Substitutions in a minibinder against a stress-response A/B barrel protein

The target was a stress-response A/B barrel domain-containing protein from Bacillota, possibly a single domain of a larger chain. Its binding site combined a helical stretch, where nonpolar side chains lay among charged ones, with a few strand residues.

Target sequence: MVKHIVLWKLKKAQSDNAAGIAASLRSRFKALLGIVDGLTAIDVGVNYNGGEYDLCLVADFTDKKAQEAYQTHPEHLKIKELVHQVICGRTSFDYEYTA

Starting minibinder, 94 residues: GRKVTEREVREVMKEAYPLFYEMAMEYLEVKREAGGYGSEVKRRFDEIYDKYFDKIEDLLEKYKRKFGLDEETAMALRSEVFDRGPKFFSRIVN

Predicted complex (target, then binder):
């Protein structure tokens, strides 16, 4: 199984609306469940405890191939466009695990 | 605002489809150079995607002015472009 973790820093103009942006993105990313093969869980959260990043996405995949297919999936790319509009920073971390 | 017309969307897509095609060609080349998917392909694709989204944003601003669109109608045009472009891209790379 694969864990996909992404941290986003919001643009300054968006930074006082982290909760609203997170709610919108969460709804859109959760709609990928049942559409993207091998996506088993996904969520978006707001950082409540300070630091550099404002939002976090956590997703689970059945394997590395499912995570790769997610990256080029047209429904994911539509959401990635919305993310592009509101962020100024991104970092990610992927790891394998046994359920 | 008003609804965008199919003619307006088709006019924009004449320029948007080539951008999605170019993005697909860059992605496939990066994937070929790396010998398959990996952390380098993921990082390079994020950069490619950001570059072409900026070009598509410029294109959308151009047509917002050309068609005299208000913000609501401009957002509808954007939605039509991103309903079609990513599907076209995906068909090329998959």
């Amino acid at each position: 199984m694969v864990k996909h973790i992404v941290l986003w820093k919001l643009k300054k103009a968006q930074s006082d609306n982290a909760a609203g942006i997170a709610a919108s993105l969460r709804s859109r990313f959760k709609a990928l469940l049942g559409i993207v093969d091998g996506l088993t869980a996904i969520d978006v959260g707001v950082n409540y405890n300070g630091g550099e990043y404002d939002l976090c996405l956590v997703a689970d995949f059945t394997d590395k191939k499912a995570q790769e297919a997610y990256q080029t999936h047209p429904e994911h790319l539509k959401i990635k466009e919305l993310v592009h509009q509101v962020i100024c920073g991104r970092t990610s971390f992927d790891y394998e695990y046994t359920a | 605002g008003r609804k965008v017309t199919e003619r307006e969307v088709r006019e924009v897509m004449k320029e948007a489809y080539p951008l999605f095609y170019e993005m697909a060609m860059e992605y496939l080349e990066v994937k070929r150079e790396a010998g398959g998917y990996g952390s380098e392909v993921k990082r390079r694709f994020d950069e490619i995607y950001d570059k072409y989204f900026d070009k598509i944003e410029d294109l959308l601003e151009k047509y917002k002015r050309k068609f005299g669109l208000d913000e609501e109608t401009a957002m509808a045009l954007r939605s039509e472009v991103f309903d079609r472009g990513p599907k076209f891209f995906s068909r090329i790379v998959n």

All structures and binding outcomes described here came from computation, and none was measured in an experiment.

In the starting model, binder helix 1 and the following loop lay near target Gln67, Glu68 and Thr72. Helix 2 ran past target Leu77, Lys80, Glu81 and His84 and reached the strand residues Arg90 and Ser92. Helix 3 met the target between Thr72 and Gln85. Each mutant was made from, and compared with, the best design so far, called the working design.

Mutant 1. Checked in silico, Glu57 to Met in binder helix 2 looked like a wash. The glutamate had sat near the like charge of target Glu81, whereas methionine only grazed target Gln85. Binder Tyr49, Phe53 and Ser90 picked up contacts, and binder Asp54 lost its hydrogen bond to target His84. Any relief of repulsion was apparently small or offset, and Glu57 stayed.

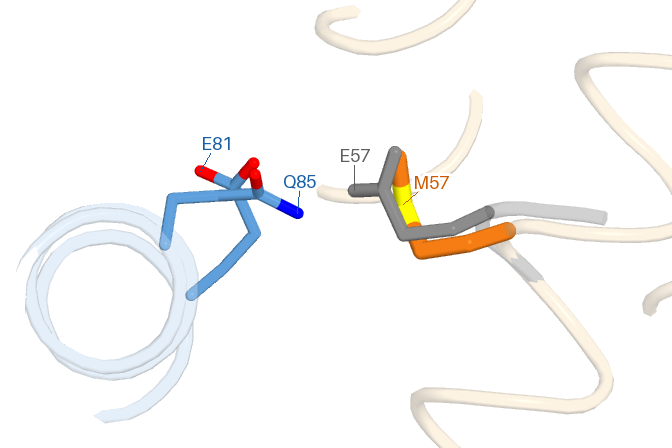
Glu57 to Met near target Glu81 and Gln85, with the old side chain in gray, the new one in orange and target residues in blue. Each close-up shows one of several predicted models, with close polar atoms joined by dashes; the description keeps to bonds found in a majority of the models.

Mutant 2. The predicted affinity with Lys31 to His, in binder helix 1, roughly equalled that of the working design. A salt bridge to target Glu68 gave way to a glancing contact, which suggested that this charge pair contributed little. The substitution was not kept.

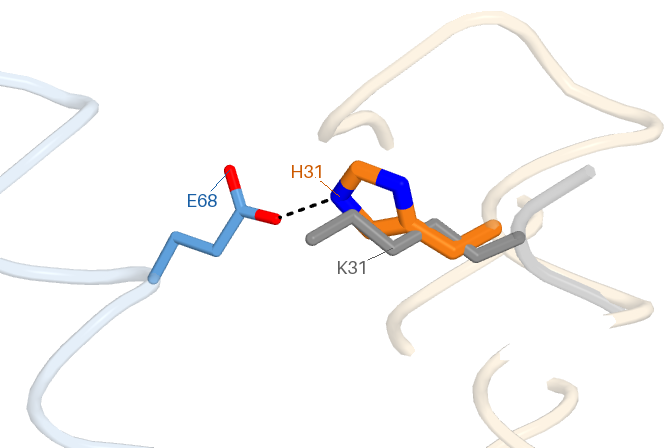
Lys31 to His beside target Glu68.

Mutant 3. After Tyr27 to Gln in binder helix 1, the computed affinity was far lower. The tyrosine had rested against target Thr72, which glutamine scarcely reached. Binder Phe89 also lost its packing against target Thr72 and Leu77, and a new hydrogen bond from binder Tyr49 to the backbone of target Gln71 did not compensate. The ring may have both covered Thr72 and supported nearby packing, and Tyr27 was retained.

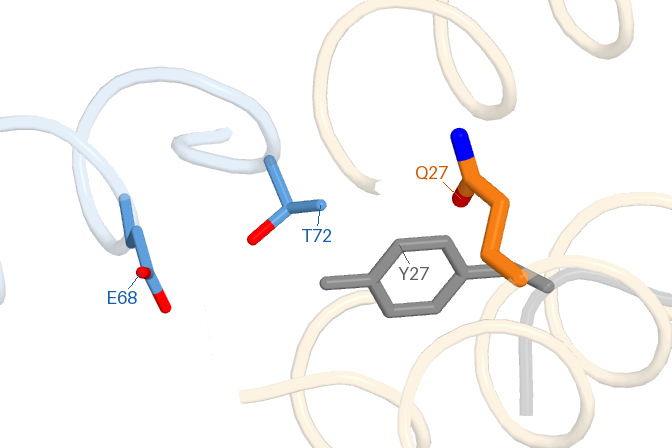
Tyr27 to Gln with target Glu68 and Thr72.

Mutant 4. Ser90 to Met, in binder helix 3, seemed to hurt predicted binding badly. Serine had lain against target Pro74, but the mutant could not be placed reliably on the target, leaving no new contacts to interpret. One possibility was that the long side chain did not fit in the space. Ser90 stayed.

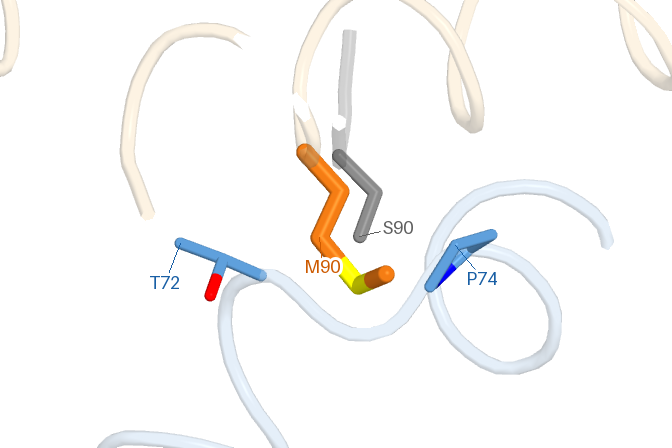
Ser90 to Met with target Thr72 and Pro74.

Mutant 5. When modelled, Tyr49 to Phe in binder helix 2 looked like a major upgrade. The ring still lay against target Leu77 and Lys80, and only the hydrogen bond to the Leu77 backbone disappeared. A partly buried hydroxyl must shed water, and this one's hydrogen bond may not have repaid that cost, although the contacts alone did not explain so large a gain. Phe49 entered the working design.

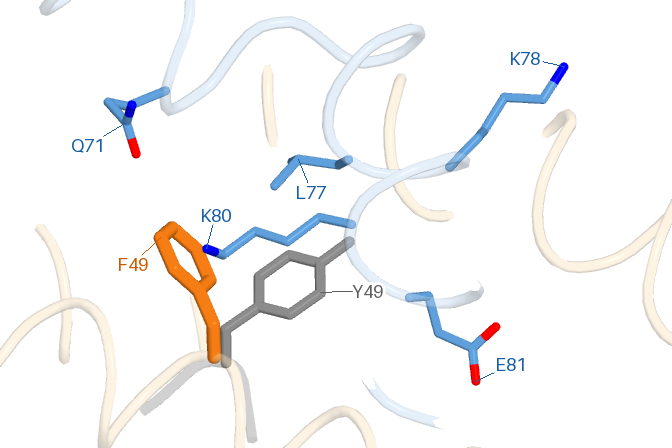
Tyr49 to Phe among target Gln71, Leu77, Lys78, Lys80 and Glu81.

Mutant 6. The affinity predicted for Phe53 to His, in binder helix 2, trailed far behind that of the working design. Phenylalanine had spanned target Lys80, Glu81 and His84. Histidine lost touch with Lys80 and formed a hydrogen bond to His84, while binder Asp54 lost its own bond to that residue. The smaller, more polar ring probably covered the hydrocarbon parts of these side chains less well, and Phe53 stayed.

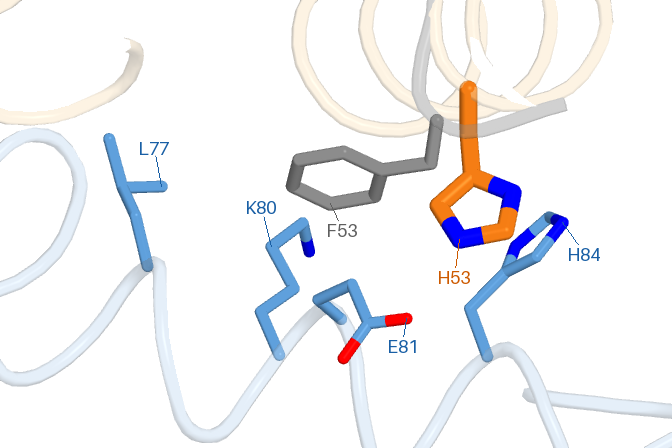
Phe53 to His with target Leu77, Lys80, Glu81 and His84.

Mutant 7. After Asp50 to Glu in binder helix 2, the expected affinity was about the same. Aspartate had packed against and hydrogen-bonded to target His84 and formed a salt bridge with target Arg90, while glutamate merely brushed His84. Binder Asp46 also lost its bridge to target Lys80, and binder Arg78 gained contact with target Gln85. The contacts did not show why these losses cost so little. Asp50 was retained.

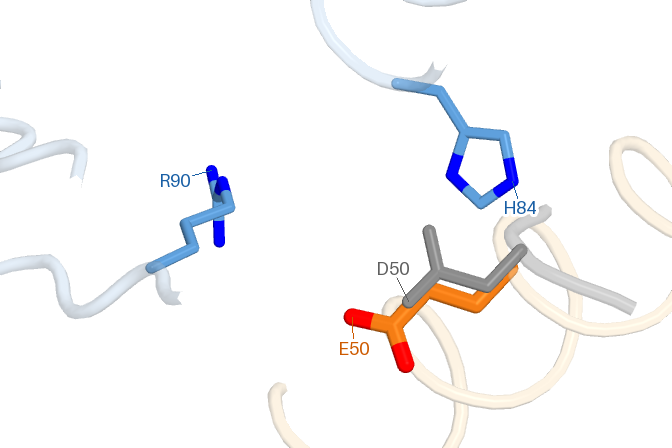
Asp50 to Glu with target His84 and Arg90.

Mutant 8. Tyr27 to Arg, in binder helix 1, appeared very damaging to modelled binding. Where tyrosine had met target Thr72, no trustworthy arrangement of the complex emerged with arginine. Taken with the glutamine result, this suggested that a flexible polar side chain could not replace the ring. The mutant was dropped.

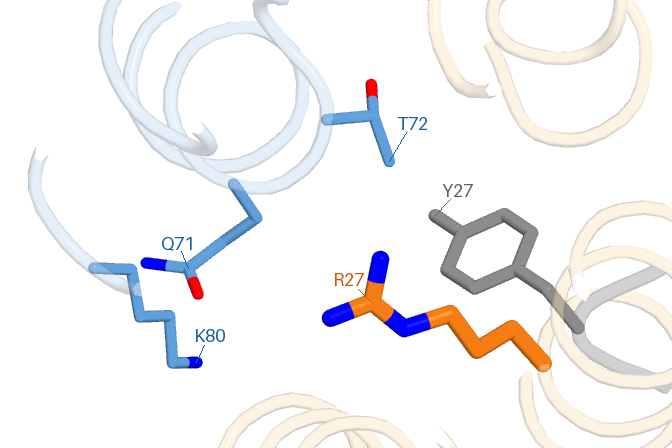
Tyr27 to Arg with target Gln71, Thr72 and Lys80.

Mutant 9. Checked in silico, Asp46 to Thr in binder helix 2 looked like a severe downgrade. Threonine still touched target Arg90 but could not form the aspartate's salt bridges to target Lys80 and Arg90. Binder Phe53 also lost contact with Lys80, although binder Phe45 and Phe49 gained packing elsewhere. This basic pair appeared to need a negative partner, and threonine was not kept.

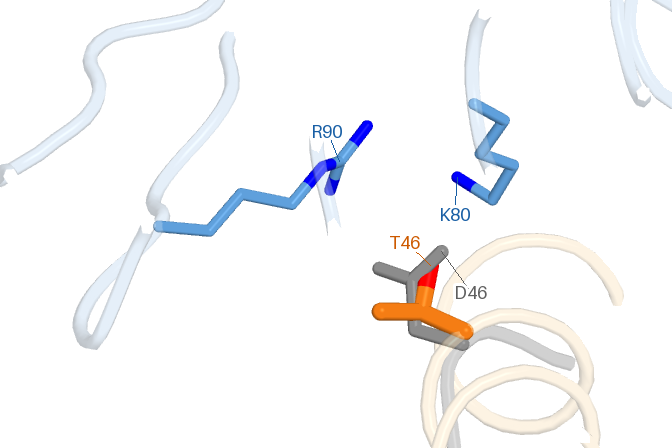
Asp46 to Thr with target Lys80 and Arg90.

Mutant 10. The computed affinity conferred by binder Asp46 to Glu exceeded that of the working design. Glutamate preserved the salt bridges to target Lys80 and Arg90 and the packing against Arg90, while binder Asp50 gave up its bridge to Arg90. The extra methylene may have let the carboxylate meet its partners with better geometry. Glu46 was carried forward alongside Phe49.

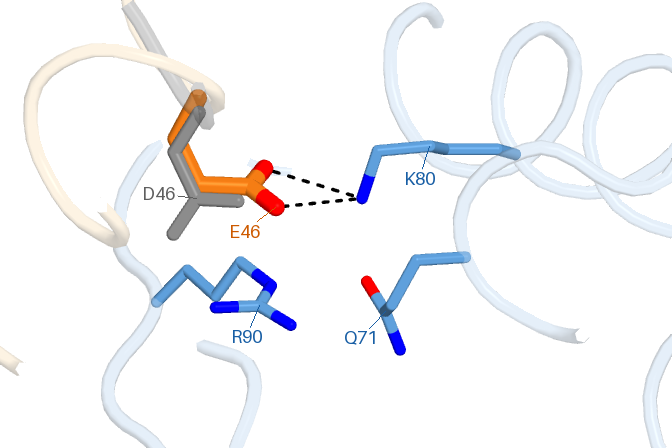
Asp46 to Glu with target Gln71, Lys80 and Arg90.

Mutant 11. After binder Phe53 to His, this time with Glu46 present, the predicted affinity was lower. Histidine again exchanged contact with target Lys80 for a hydrogen bond to target His84, and binder Asp50 and Asp54 lost interactions with His84. Added contacts to target Glu68 and Leu77 did not make up the difference. The result again pointed to a preference for a nonpolar ring, and Phe53 remained.

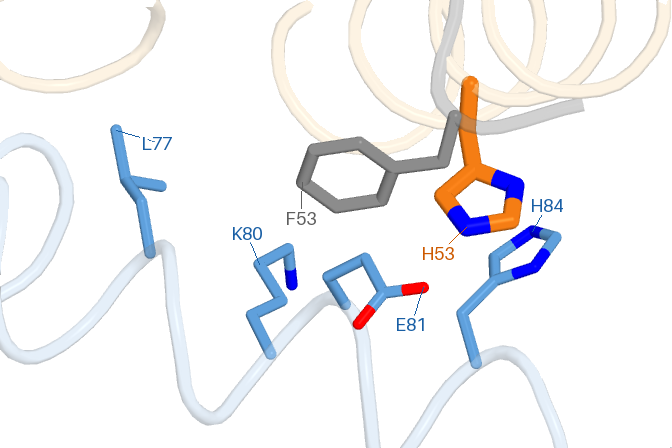
Phe53 to His among target Leu77, Lys80, Glu81 and His84.

Mutant 12. Pro86 to Phe, in binder helix 3, seemed to help predicted binding. Proline had touched target Pro74 and Leu77, and phenylalanine extended that coverage to Lys78 and Glu81. Binder Tyr37 and Asn94 gained hydrogen bonds to target Glu68 and the Thr72 backbone, respectively. Against that, binder Lys87 left Pro74, and binder Asp83 came near the like charge of target Glu75. Either broader packing or removal of a proline from the helix could have explained the gain. Phe86 joined the working design.

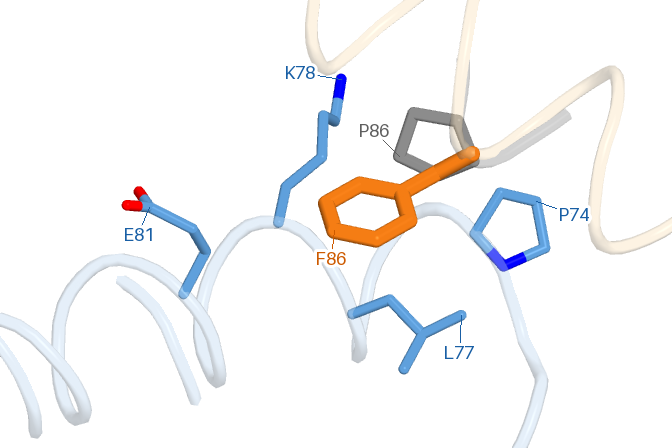
Pro86 to Phe with target Pro74, Leu77, Lys78 and Glu81.

Mutant 13. When modelled, binder Phe86 to Ala looked like a downgrade. Alanine reached only target Pro74 and Leu77, as proline had. Because alanine suits a helix well, the loss suggested that the ring's reach to target Lys78 and Glu81 mattered beyond any benefit of removing proline. Phe86 stayed.

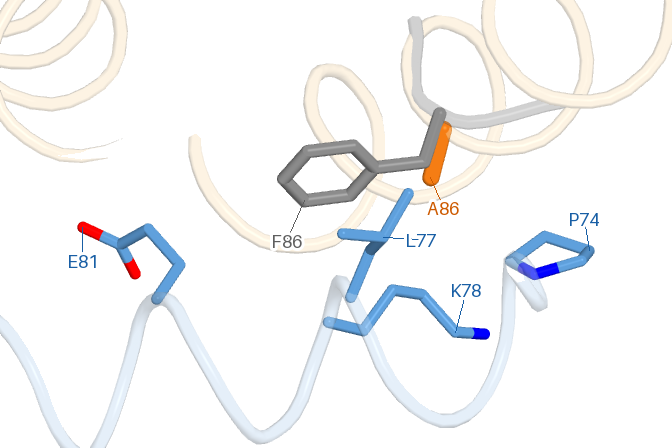
Phe86 to Ala with target Pro74, Leu77, Lys78 and Glu81.

Mutant 14. The expected affinity with Lys42 to Leu, in binder helix 2, fell short of the working design's. Lysine had offered a hydrogen bond to target Ser92 and a salt bridge to target Asp94. Leucine could form neither and only skimmed Asp94, and the bond from binder Tyr37 to target Glu68 was also lost. This polar strand surface apparently favored a charged donor, and Lys42 was retained.

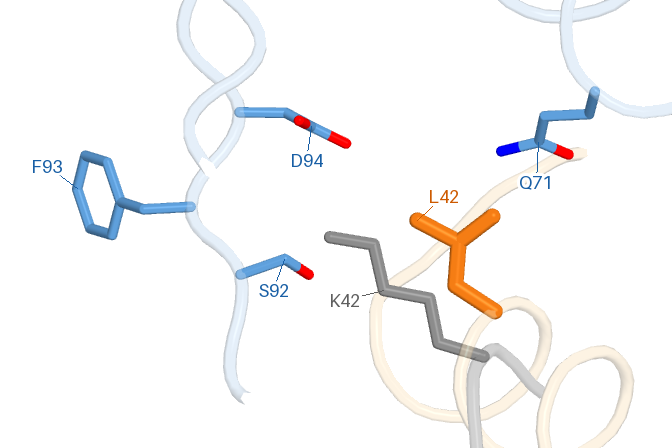
Lys42 to Leu with target Gln71, Ser92, Phe93 and Asp94.

Mutant 15. After the reversion of binder Glu46 to Asp, the computed affinity was lower. The salt bridges to target Lys80 and Arg90 persisted, though binder Tyr37 again lost its bond to target Glu68. As in mutant 10, the longer acid did better with the same partners, plausibly because of its reach. Glu46 stayed.

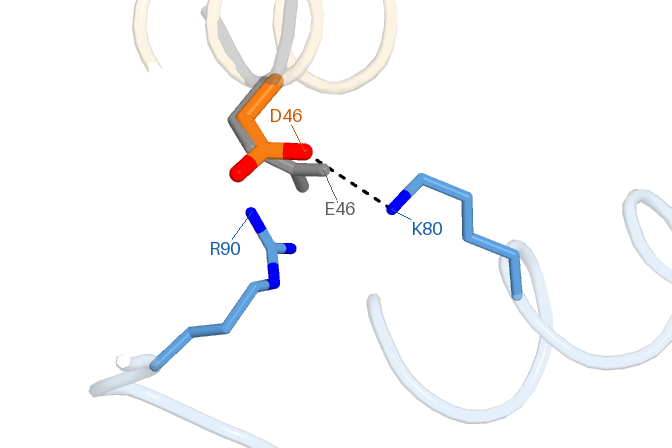
Glu46 to Asp with target Lys80 and Arg90.

Mutant 16. Glu57 to Gln, in binder helix 2, seemed not to matter for predicted binding. Glutamine removed the like charge near target Glu81 and made only faint contact with that residue and target Gln85, against which glutamate had packed. The bond from binder Tyr37 to target Glu68 vanished here too, so its loss alone was unlikely to explain the previous two results. Glu57 was kept.

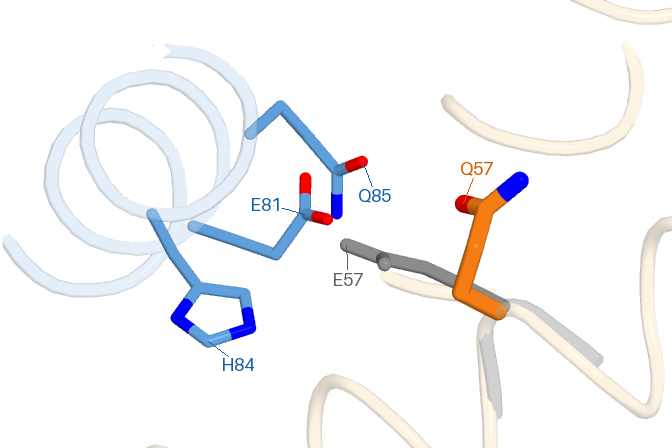
Glu57 to Gln with target Glu81, His84 and Gln85.

The best design overall was mutant 12, which combined Asp46 to Glu, Tyr49 to Phe and Pro86 to Phe. It was predicted to bind far better than the starting design, and its interface was modelled with confidence.

Final sequence: GRKVTEREVREVMKEAYPLFYEMAMEYLEVKREAGGYGSEVKRRFEEIFDKYFDKIEDLLEKYKRKFGLDEETAMALRSEVFDRGFKFFSRIVN

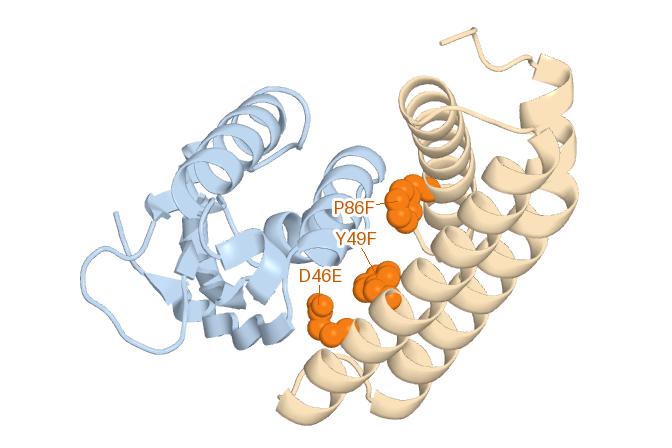
The whole final complex, with the target in pale blue, the binder in pale orange and the side chains that differ from the start as orange spheres.

The predictions favored a binder that laid aromatic rings along the target's helical surface. Phenylalanines at binder positions 49, 53 and 86 together covered target Pro74, Leu77, Lys78, Lys80, Glu81 and His84, while binder Tyr27 covered target Thr72. Toward the strands, they favored complementary charges: an acid at binder position 46, preferably glutamate, facing target Lys80 and Arg90, and lysine at position 42 facing target Ser92 and Asp94. Binder positions 31, 50 and 57 tolerated the substitutions tried, without gain. The changes to avoid, according to the models, were more polar rings at 49 or 53, flexible polar side chains at 27, small residues at 86, loss of charge at 42 or 46, and a side chain as long as methionine at 90.